The target is the bleomycin resistance protein from Sulfitobacter.

Target sequence: MTANLPSRDFQRTCDFYALLGFNVIYRDTSWLILARGTLELEFFHHPDLKPEDSWFSACIRVDDLDGLRAKWAALNLPDDPMGRPRSLTMIDDGGPIRFFALIDRDGSLLRCMGNEGT

Starting nanobody binder, numbered sequentially along the chain: QVQLQESGGGLVQAGGSLRLSCAASGRTYSLDTIGWFRQAPGKEREFVAAIGMLRDITKYVDSVKGRFTISRDNSKNTVYLEMNSLKPEDTAVYYCGAAEEIPDDPTEARMYDYWGQGTQVTVSS

Predicted structure:
């Protein structure tokens, strides 16, 4: 299942997610699809979005959660109060669920989790 | 899983104030949103306020804007609802709900995965 997230400016979205290893697989004036391996994210055009009021989120499930976190943590992502990516701290309570979170420049939350059994 | 316990309800005169607490326990690290809803007798649960647990975002129903404030203390895994200038129309059982994912709008009760047992708020005229 793919997420449907807002984007104020598709080019800025493409530029940000390219740092994370996503490539454009489809783009028109209303719709944008990015992919990184088996991960796909879909975006719709929302030029009037206020990032500080956005409740949009997606859950991304990966086989190698630690590897993904390590790659993204090494990127020195910019610190921007209005749309800054969140610190990529791994959250682990000792139970079966571990995840980290990232907030994109449009305020959308990506919660990155391991696949079941990992 | 996640367990939620509300507290702080009671009887108060119109114009008074109360602070409700929603204490979360269990696997609280996965929660995206905690919201307050209320239910008067014979009515459906109605949205009051919500707060993001991983983002600094809040939302209020219009009838409580300026009177109610939602906040969180992540070190205690607790969300608060400060209710000021209370009116008889605010009388209800107040429930906190918690969600691991909200698509785009936290006002929908069916999107919340976990619920507390509720705390009664009664505002006398």
């Amino acid at each position: 299942m793919t997420a449907n997230l807002p984007s104020r400016d598709f080019q800025r979205t493409c530029d940000f997610y390219a740092l994370l290893g996503f490539n454009v697989i489809y783009r028109d004036t209303s719709w944008l699809i990015l992919a990184r391996g088996t991960l796909e994210l879909e975006f719709f055009h929302h030029p009037d979005l206020k990032p500080e009021d956005s409740w949009f989120s997606a859950c991304i499930r990966v086989d190698d959660l630690d590897g993904l976190r390590a790659k993204w943590a090494a990127l020195n992502l910019p610190d921007d109060p209005m749309g800054r990516p969140r610190s990529l701290t791994m959250i682990d309570d000792g139970g079966p669920i571990r995840f980290f979170a990232l907030i994109d420049r449009d305020g959308s939350l990506l919660r990155c989790m391991g696949n079941e059994g990992t | 899983q996640v367990q939620l316990q509300e507290s702080g309800g009671g009887l108060v005169q119109a114009g008074g104030s109360l602070r409700l607490s929603c204490a979360a326990s269990g696997r609280t690290y996965s929660l995206d949103t905690i919201g307050w809803f209320r239910q008067a007798p014979g009515k459906e649960r109605e949205f009051v306020a919500a707060i993001g647990m991983l983002r600094d975002i809040t939302k209020y129903v219009d009838s409580v804007k300026g009177r109610f404030t939602i906040s969180r203390d992540n070190s205690k895994n607790t969300v608060y609802l400060e209710m000021n200038s209370l009116k008889p129309e605010d009388t209800a059982v107040y429930y906190c709900g918690a969600a691991e994912e909200i698509p785009d709008d936290p006002t929908e009760a069916r999107m919340y995965d976990y619920w507390g047992q509720g705390t009664q708020v009664t505002v006398s005229s």

All structures and outcomes here are model predictions, untested by experiment.

## Mutant 1

Q: Asparagine in place of the binder's Ile57 (CDR2), with isoleucine in place of Pro106 (CDR3), would impair predicted recognition. True?

A: Not true; predicted recognition stays about steady, and the starting design remains the incumbent. Both positions still touch target Trp55. Asn57 adds a hydrogen bond to the target's Ser54 backbone, without evident net benefit.

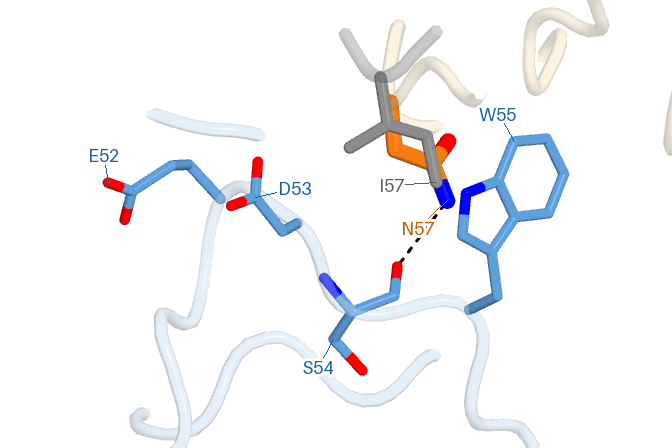
Asparagine in place of Ile57 near target Ser54 and Trp55, with the old side chain gray, the new orange and target residues blue. In every panel, a dashed line is a polar contact in that particular model; the discussion ignores those that don't recur across predictions.

## Mutant 2

Q: Does affinity rise or fall with asparagine in place of Asp32 (CDR1), tyrosine in place of Leu54 and lysine in place of Arg55 (both CDR2)?

A: Predicted affinity rises, making this the incumbent. Asn32, previously marginal, hydrogen-bonds to target Ser57 and Arg111. The larger Tyr54 keeps leucine's contacts with target Phe99 and Leu109, adding Ile91, Arg111 and a backbone bond to Arg84. Lys55, like arginine, binds the target backbone at Ser54 and Gly107, but trades Trp55, Phe56 and Leu109 for Pro51 and Met82. Credit cannot be divided.

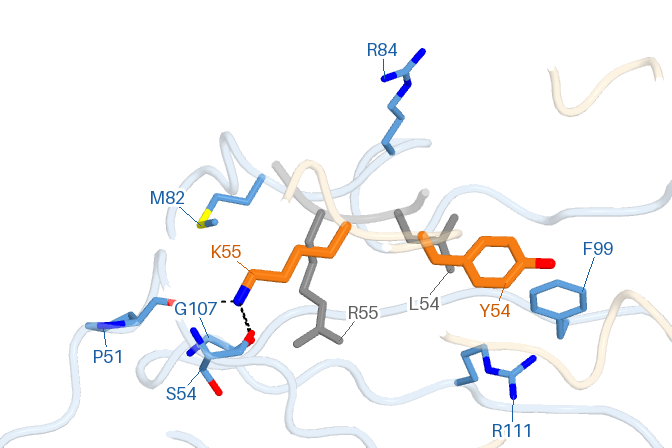
Tyrosine and lysine in place of Leu54 and Arg55, near target Pro51, Arg84 and Phe99.

## Mutant 3

Q: Verdict on tyrosine in place of Glu100 and glycine in place of Pro103, both in CDR3?

A: Beneficial in the model, and both are kept. Tyr100 makes a backbone hydrogen bond to target Arg111, which glutamate only grazed. Gly103 gives up proline's packing against target Phe56, while the binder's Glu101 gains a bond to target Ser57. Glycine's flexibility may let the loop settle.

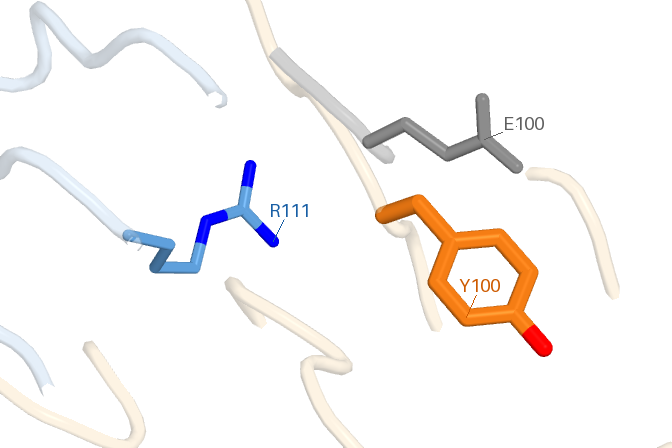
Tyrosine in place of Glu100, beside target Arg111.

## Mutant 4

Q: Methionine in place of Thr33 (CDR1) and glutamate in place of Pro106 would weaken recognition. True?

A: True; the prediction is far worse, and the incumbent stands. Both original residues rest against target Trp55. Extra bulk or charge there may be unwelcome, but the mutant cannot be placed reliably, so this is conjecture.

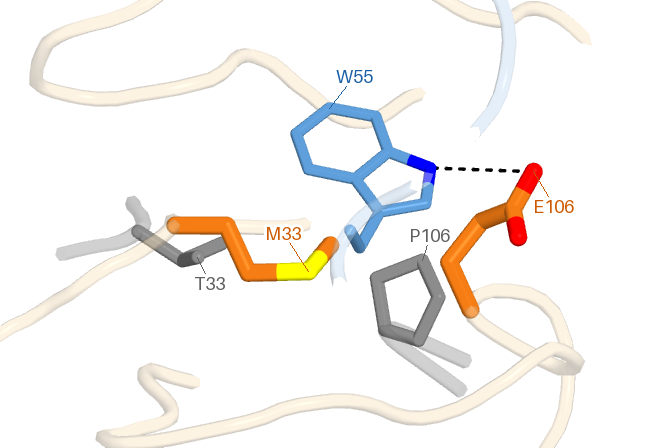
Methionine and glutamate in place of Thr33 and Pro106, near target Trp55.

## Mutant 5

Q: Is affinity gained or lost with leucine in place of Tyr54, proline in place of Asp56 (CDR2) and glutamate in place of Asp104 (CDR3)?

A: Predicted affinity is lost, so none is kept. Leu54 gives up target Ile91 and the backbone bond to Arg84. Pro56, which has no amide hydrogen, loses the backbone bond to target Met82. Glu104 still meets target Phe56, suggesting the damage lies in CDR2.

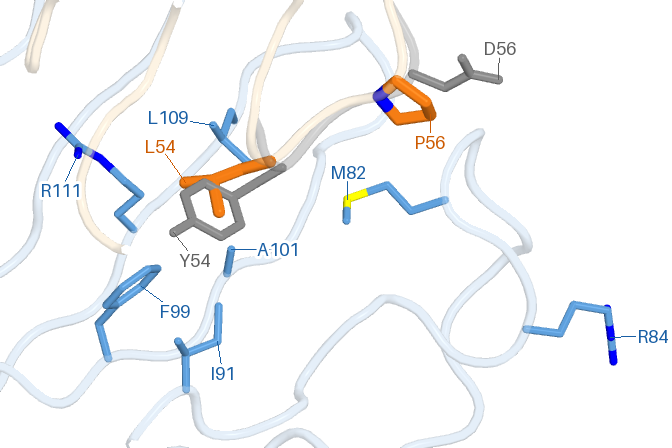
Leucine and proline in place of Tyr54 and Asp56, near target Met82, Arg84 and Ile91.

## Mutant 6

Q: Verdict on leucine in place of Tyr29 and phenylalanine in place of Ser30, both in CDR1?

A: Neutral in the model; the incumbent stays. Position 29 shifts from target Pro96 and Ile97 to Ile91, Asp93 and Phe99. Phe30 keeps serine's contacts and adds target Ile97 and Met113. The rearranged packing seems an even trade.

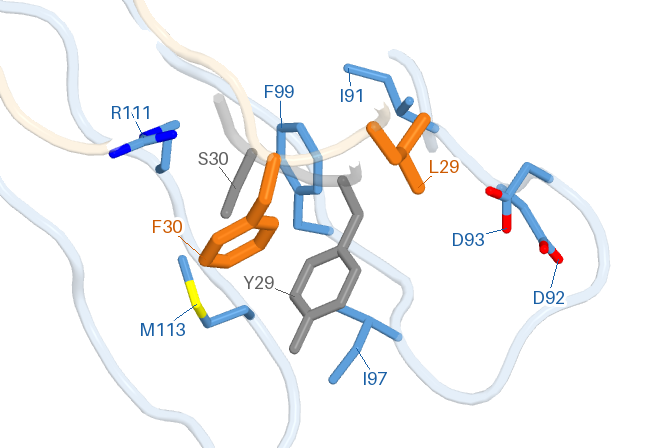
Leucine and phenylalanine in place of Tyr29 and Ser30, near target Ile97, Phe99 and Met113.

## Mutant 7

Q: Phenylalanine in place of Tyr54 and tyrosine in place of Pro106 would impair recognition. True?

A: True as modelled, and both are dropped. Phe54 retains tyrosine's contacts and adds target Arg111, while Tyr106 still touches target Trp55. The contacts do not explain the decline.

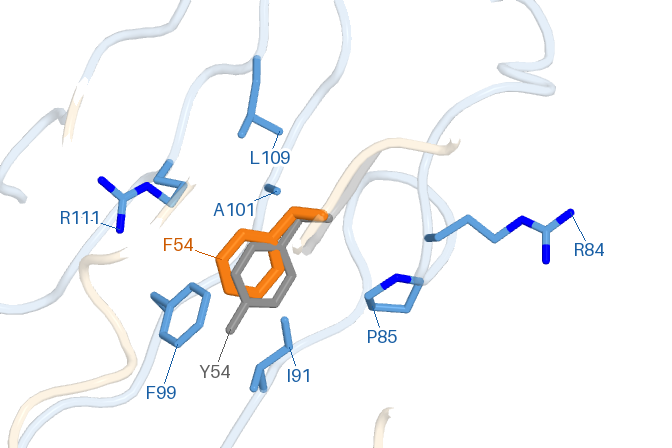
Phenylalanine in place of Tyr54, among target Ile91, Phe99 and Leu109.

## Mutant 8

Q: Does affinity rise or fall with proline in place of Ser30 and tyrosine in place of Ile51 (CDR2)?

A: Predicted affinity rises, giving a new incumbent. Pro30 keeps serine's contacts and adds packing against target Arg111 and Met113. Ile51 only brushed target Trp55, whereas the longer, polar Tyr51 lies against target Arg84 and hydrogen-bonds to it. The binder's Tyr54 also gains a bond to target Asp93, and Lys55 a backbone bond to target Arg84. Either substitution could be responsible.

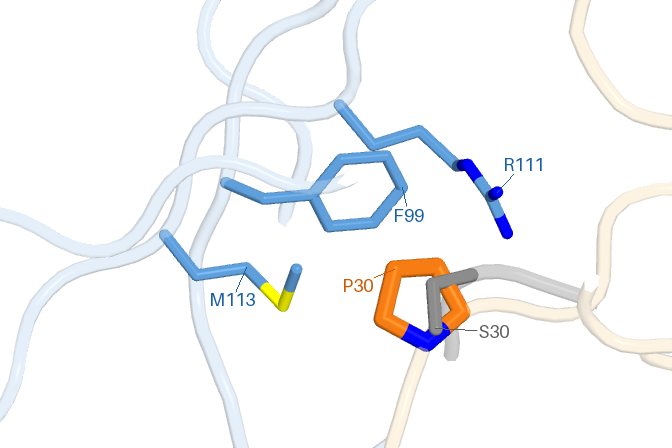
Proline in place of Ser30, beside target Phe99, Arg111 and Met113.

## Mutant 9

Q: Verdict on glutamate in place of Tyr51 and arginine in place of Tyr54?

A: Strongly detrimental in the model; both are discarded. Glu51 loses target Arg84 despite their opposite charges. Arg54 leaves the target's hydrophobic Ile91, Phe99 and Leu109 for the backbone of Pro51 and Gly107, apparently displacing the binder's Lys55.

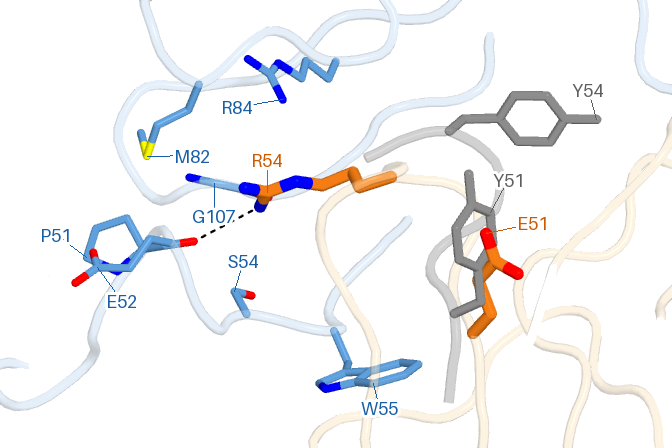
Glutamate and arginine in place of Tyr51 and Tyr54, near target Pro51, Arg84 and Gly107.

## Mutant 10

Q: Lysine in place of Thr28 (CDR1) and tyrosine in place of Gly103 would harm recognition. True?

A: True; predicted recognition falls sharply, and the incumbent holds. The previously peripheral position 28 gains a salt bridge with target Glu116. However, Tyr103 loses the backbone bond that glycine makes to target Phe56 in the incumbent, and the binder's Lys55 sheds contacts. A ring may not fit at 103.

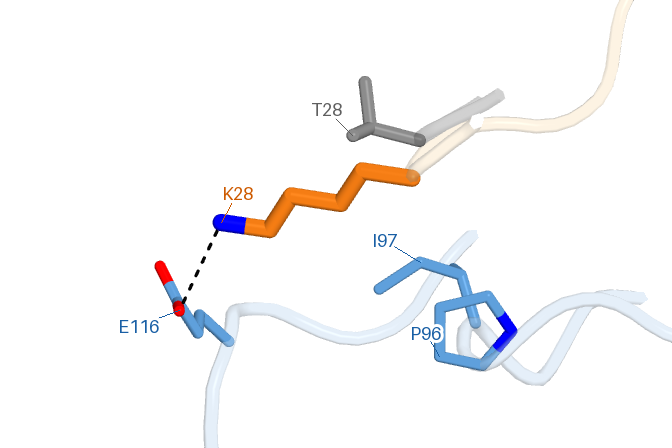
Lysine in place of Thr28, near target Ile97 and Glu116.

## Mutant 11

Q: Is affinity gained or lost with serine in place of Pro30 and arginine in place of Lys55?

A: Much predicted affinity is lost, so neither reversion survives. Ser30 keeps its backbone bond to target Arg111 but loses proline's packing, including Phe99 and Met113. Arg55 preserves the charge yet loses bonds to target Pro51 and Arg84.

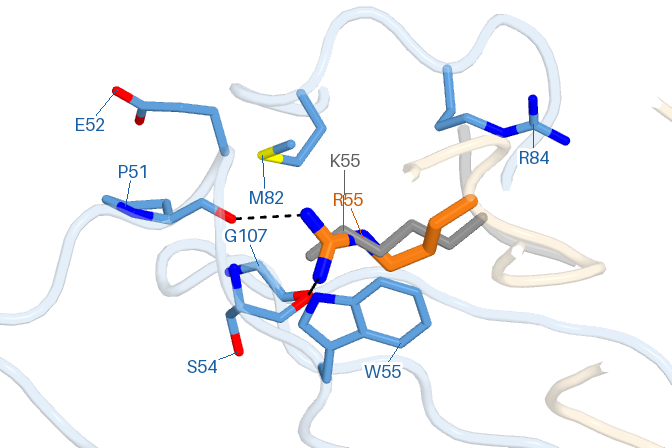
Arginine in place of Lys55, near target Pro51, Ser54 and Gly107.

## Mutant 12

Q: Verdict on serine in place of Tyr51, phenylalanine in place of Tyr54 and serine in place of Asp104?

A: Very detrimental by prediction; the incumbent remains. Ser51 is probably too short to reach target Arg84. Phe54 keeps the hydrophobic packing but lacks a hydroxyl for target Asp93, and its backbone bond to Arg84 disappears. Ser104 still contacts target Phe56.

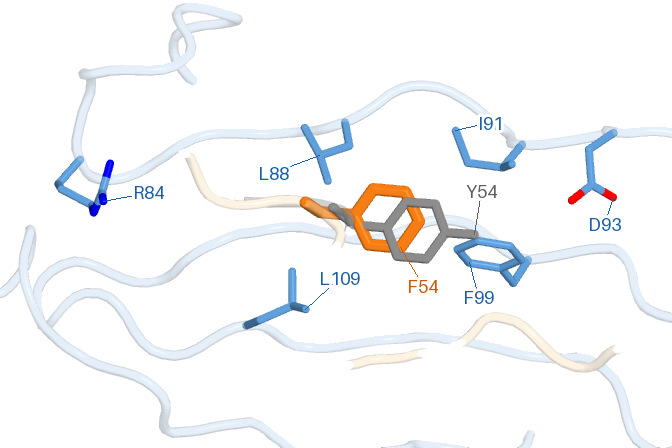
Phenylalanine in place of Tyr54, near target Arg84, Asp93 and Phe99.

## Mutant 13

Q: Asparagine in place of Thr33, threonine in place of Tyr51 and leucine in place of Asp104 would impair recognition. True?

A: True in the model, and none is adopted. Asn33 and Leu104 preserve contact with target Trp55 and Phe56, respectively. Thr51 loses target Arg84, as does the backbone of the binder's Lys55, making this the likeliest cause.

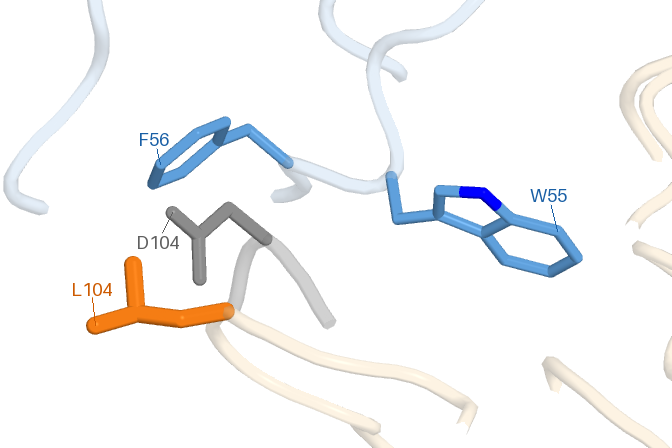
Leucine in place of Asp104, near target Trp55 and Phe56.

## Mutant 14

Q: Does affinity rise or fall with arginine in place of Lys55 and methionine in place of Ile102 (CDR3)?

A: Predicted affinity falls, leaving the incumbent unchanged. Met102 stays against target Trp55 and adds backbone bonding to Ser57. Arg55 still binds the target backbone but loses Met82, Arg84 and Ile103 while gaining Leu109. The slimmer lysine may fit better.

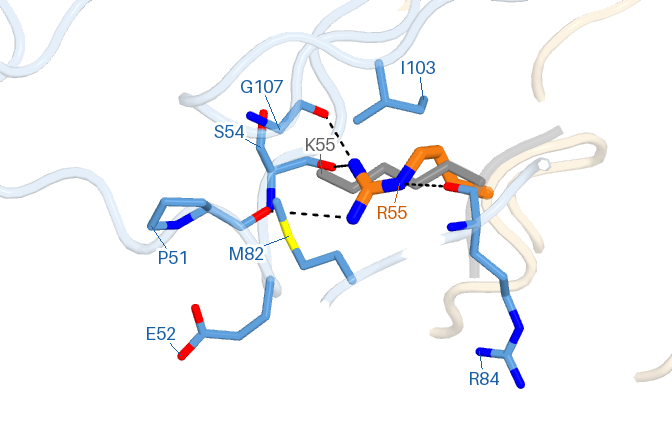
Arginine in place of Lys55, near target Met82, Arg84 and Ile103.

## Mutant 15

Q: Verdict on arginine in place of Pro30 and isoleucine in place of Tyr51?

A: Detrimental as computed; neither is retained. Arg30 keeps only its backbone bond to target Arg111, plausibly because a positive side chain suits neither that residue nor the hydrophobic Phe99 and Met113. Ile51 forfeits target Arg84.

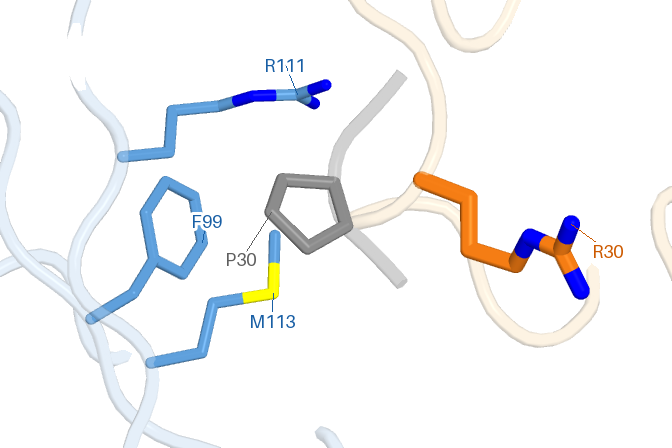
Arginine in place of Pro30, near target Phe99, Arg111 and Met113.

## Mutant 16

Q: Phenylalanine in place of Tyr54, threonine in place of Ile57 and proline in place of Tyr100 would weaken recognition. True?

A: True, with a large predicted loss, so the incumbent stays. Phe54 loses its bonds to target Asp93 and Arg84, and the smaller Thr57 loses target Asp53. Pro100 keeps the backbone bond to target Arg111, though it might strain the loop.

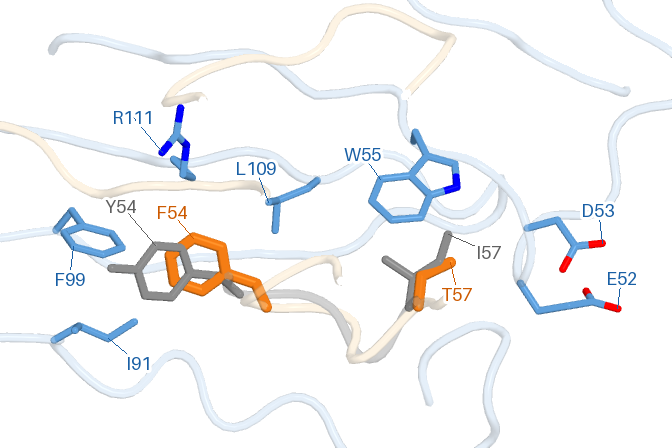
Phenylalanine and threonine in place of Tyr54 and Ile57, near target Asp53, Trp55 and Phe99.

## Mutant 17

Q: Is affinity gained or lost with isoleucine in place of Lys55 and asparagine in place of Ile57?

A: Predicted affinity drops steeply, and both are rejected. Ile55 merely touches target Arg84 and has no amino group for the backbone of Pro51, Ser54 and Gly107. Asn57 trades target Asp53 for a bond to Ser54. It was tolerated in mutant 1, so suspicion falls on losing lysine.

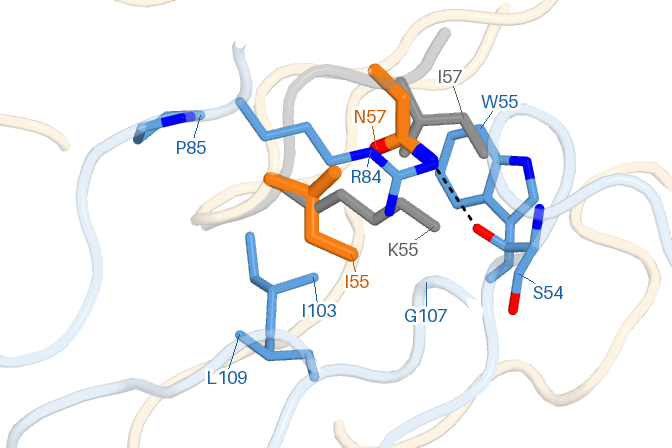
Isoleucine and asparagine in place of Lys55 and Ile57, near target Ser54, Arg84 and Gly107.

## The final design

Mutant 8 is best overall, predicted to be far better than the start, with a confidently modelled interface. It carries the substitutions from mutants 2, 3 and 8.

Final sequence: QVQLQESGGGLVQAGGSLRLSCAASGRTYPLNTIGWFRQAPGKEREFVAAYGMYKDITKYVDSVKGRFTISRDNSKNTVYLEMNSLKPEDTAVYYCGAAYEIGDDPTEARMYDYWGQGTQVTVSS

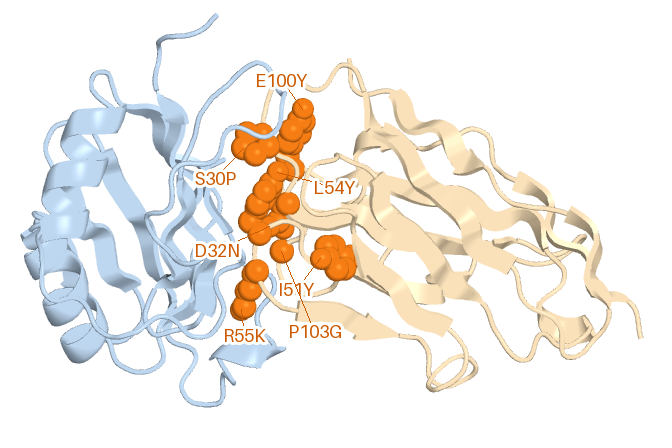
The final complex, with the target pale blue, the binder pale orange and substituted side chains as orange spheres.

## What the target wants

The predictions favor an interface centred on CDR2, although no substitution was tried alone. Binder position 51 suits a tyrosine that reaches target Arg84. Position 54 suits another tyrosine, pairing a ring for target Ile91, Phe99 and Leu109 with a hydroxyl for Asp93. Position 55 suits lysine, donating hydrogen bonds to the target backbone at Pro51, Ser54 and Gly107.

Around that core, the models favor nonpolar packing from binder Pro30 against target Phe99 and Met113, and glycine at 103 beside target Phe56. Binder Asn32 and Tyr100 meet target Arg111, while Thr33, Ile57, Ile102 and Pro106 surround target Trp55.

The predictions argue against replacing Tyr51, Tyr54 or Lys55, even with close relatives. More tentatively, they disfavor arginine at 30, proline at 56 or 100, a bulky ring at 103, and methionine at 33 together with glutamate at 106.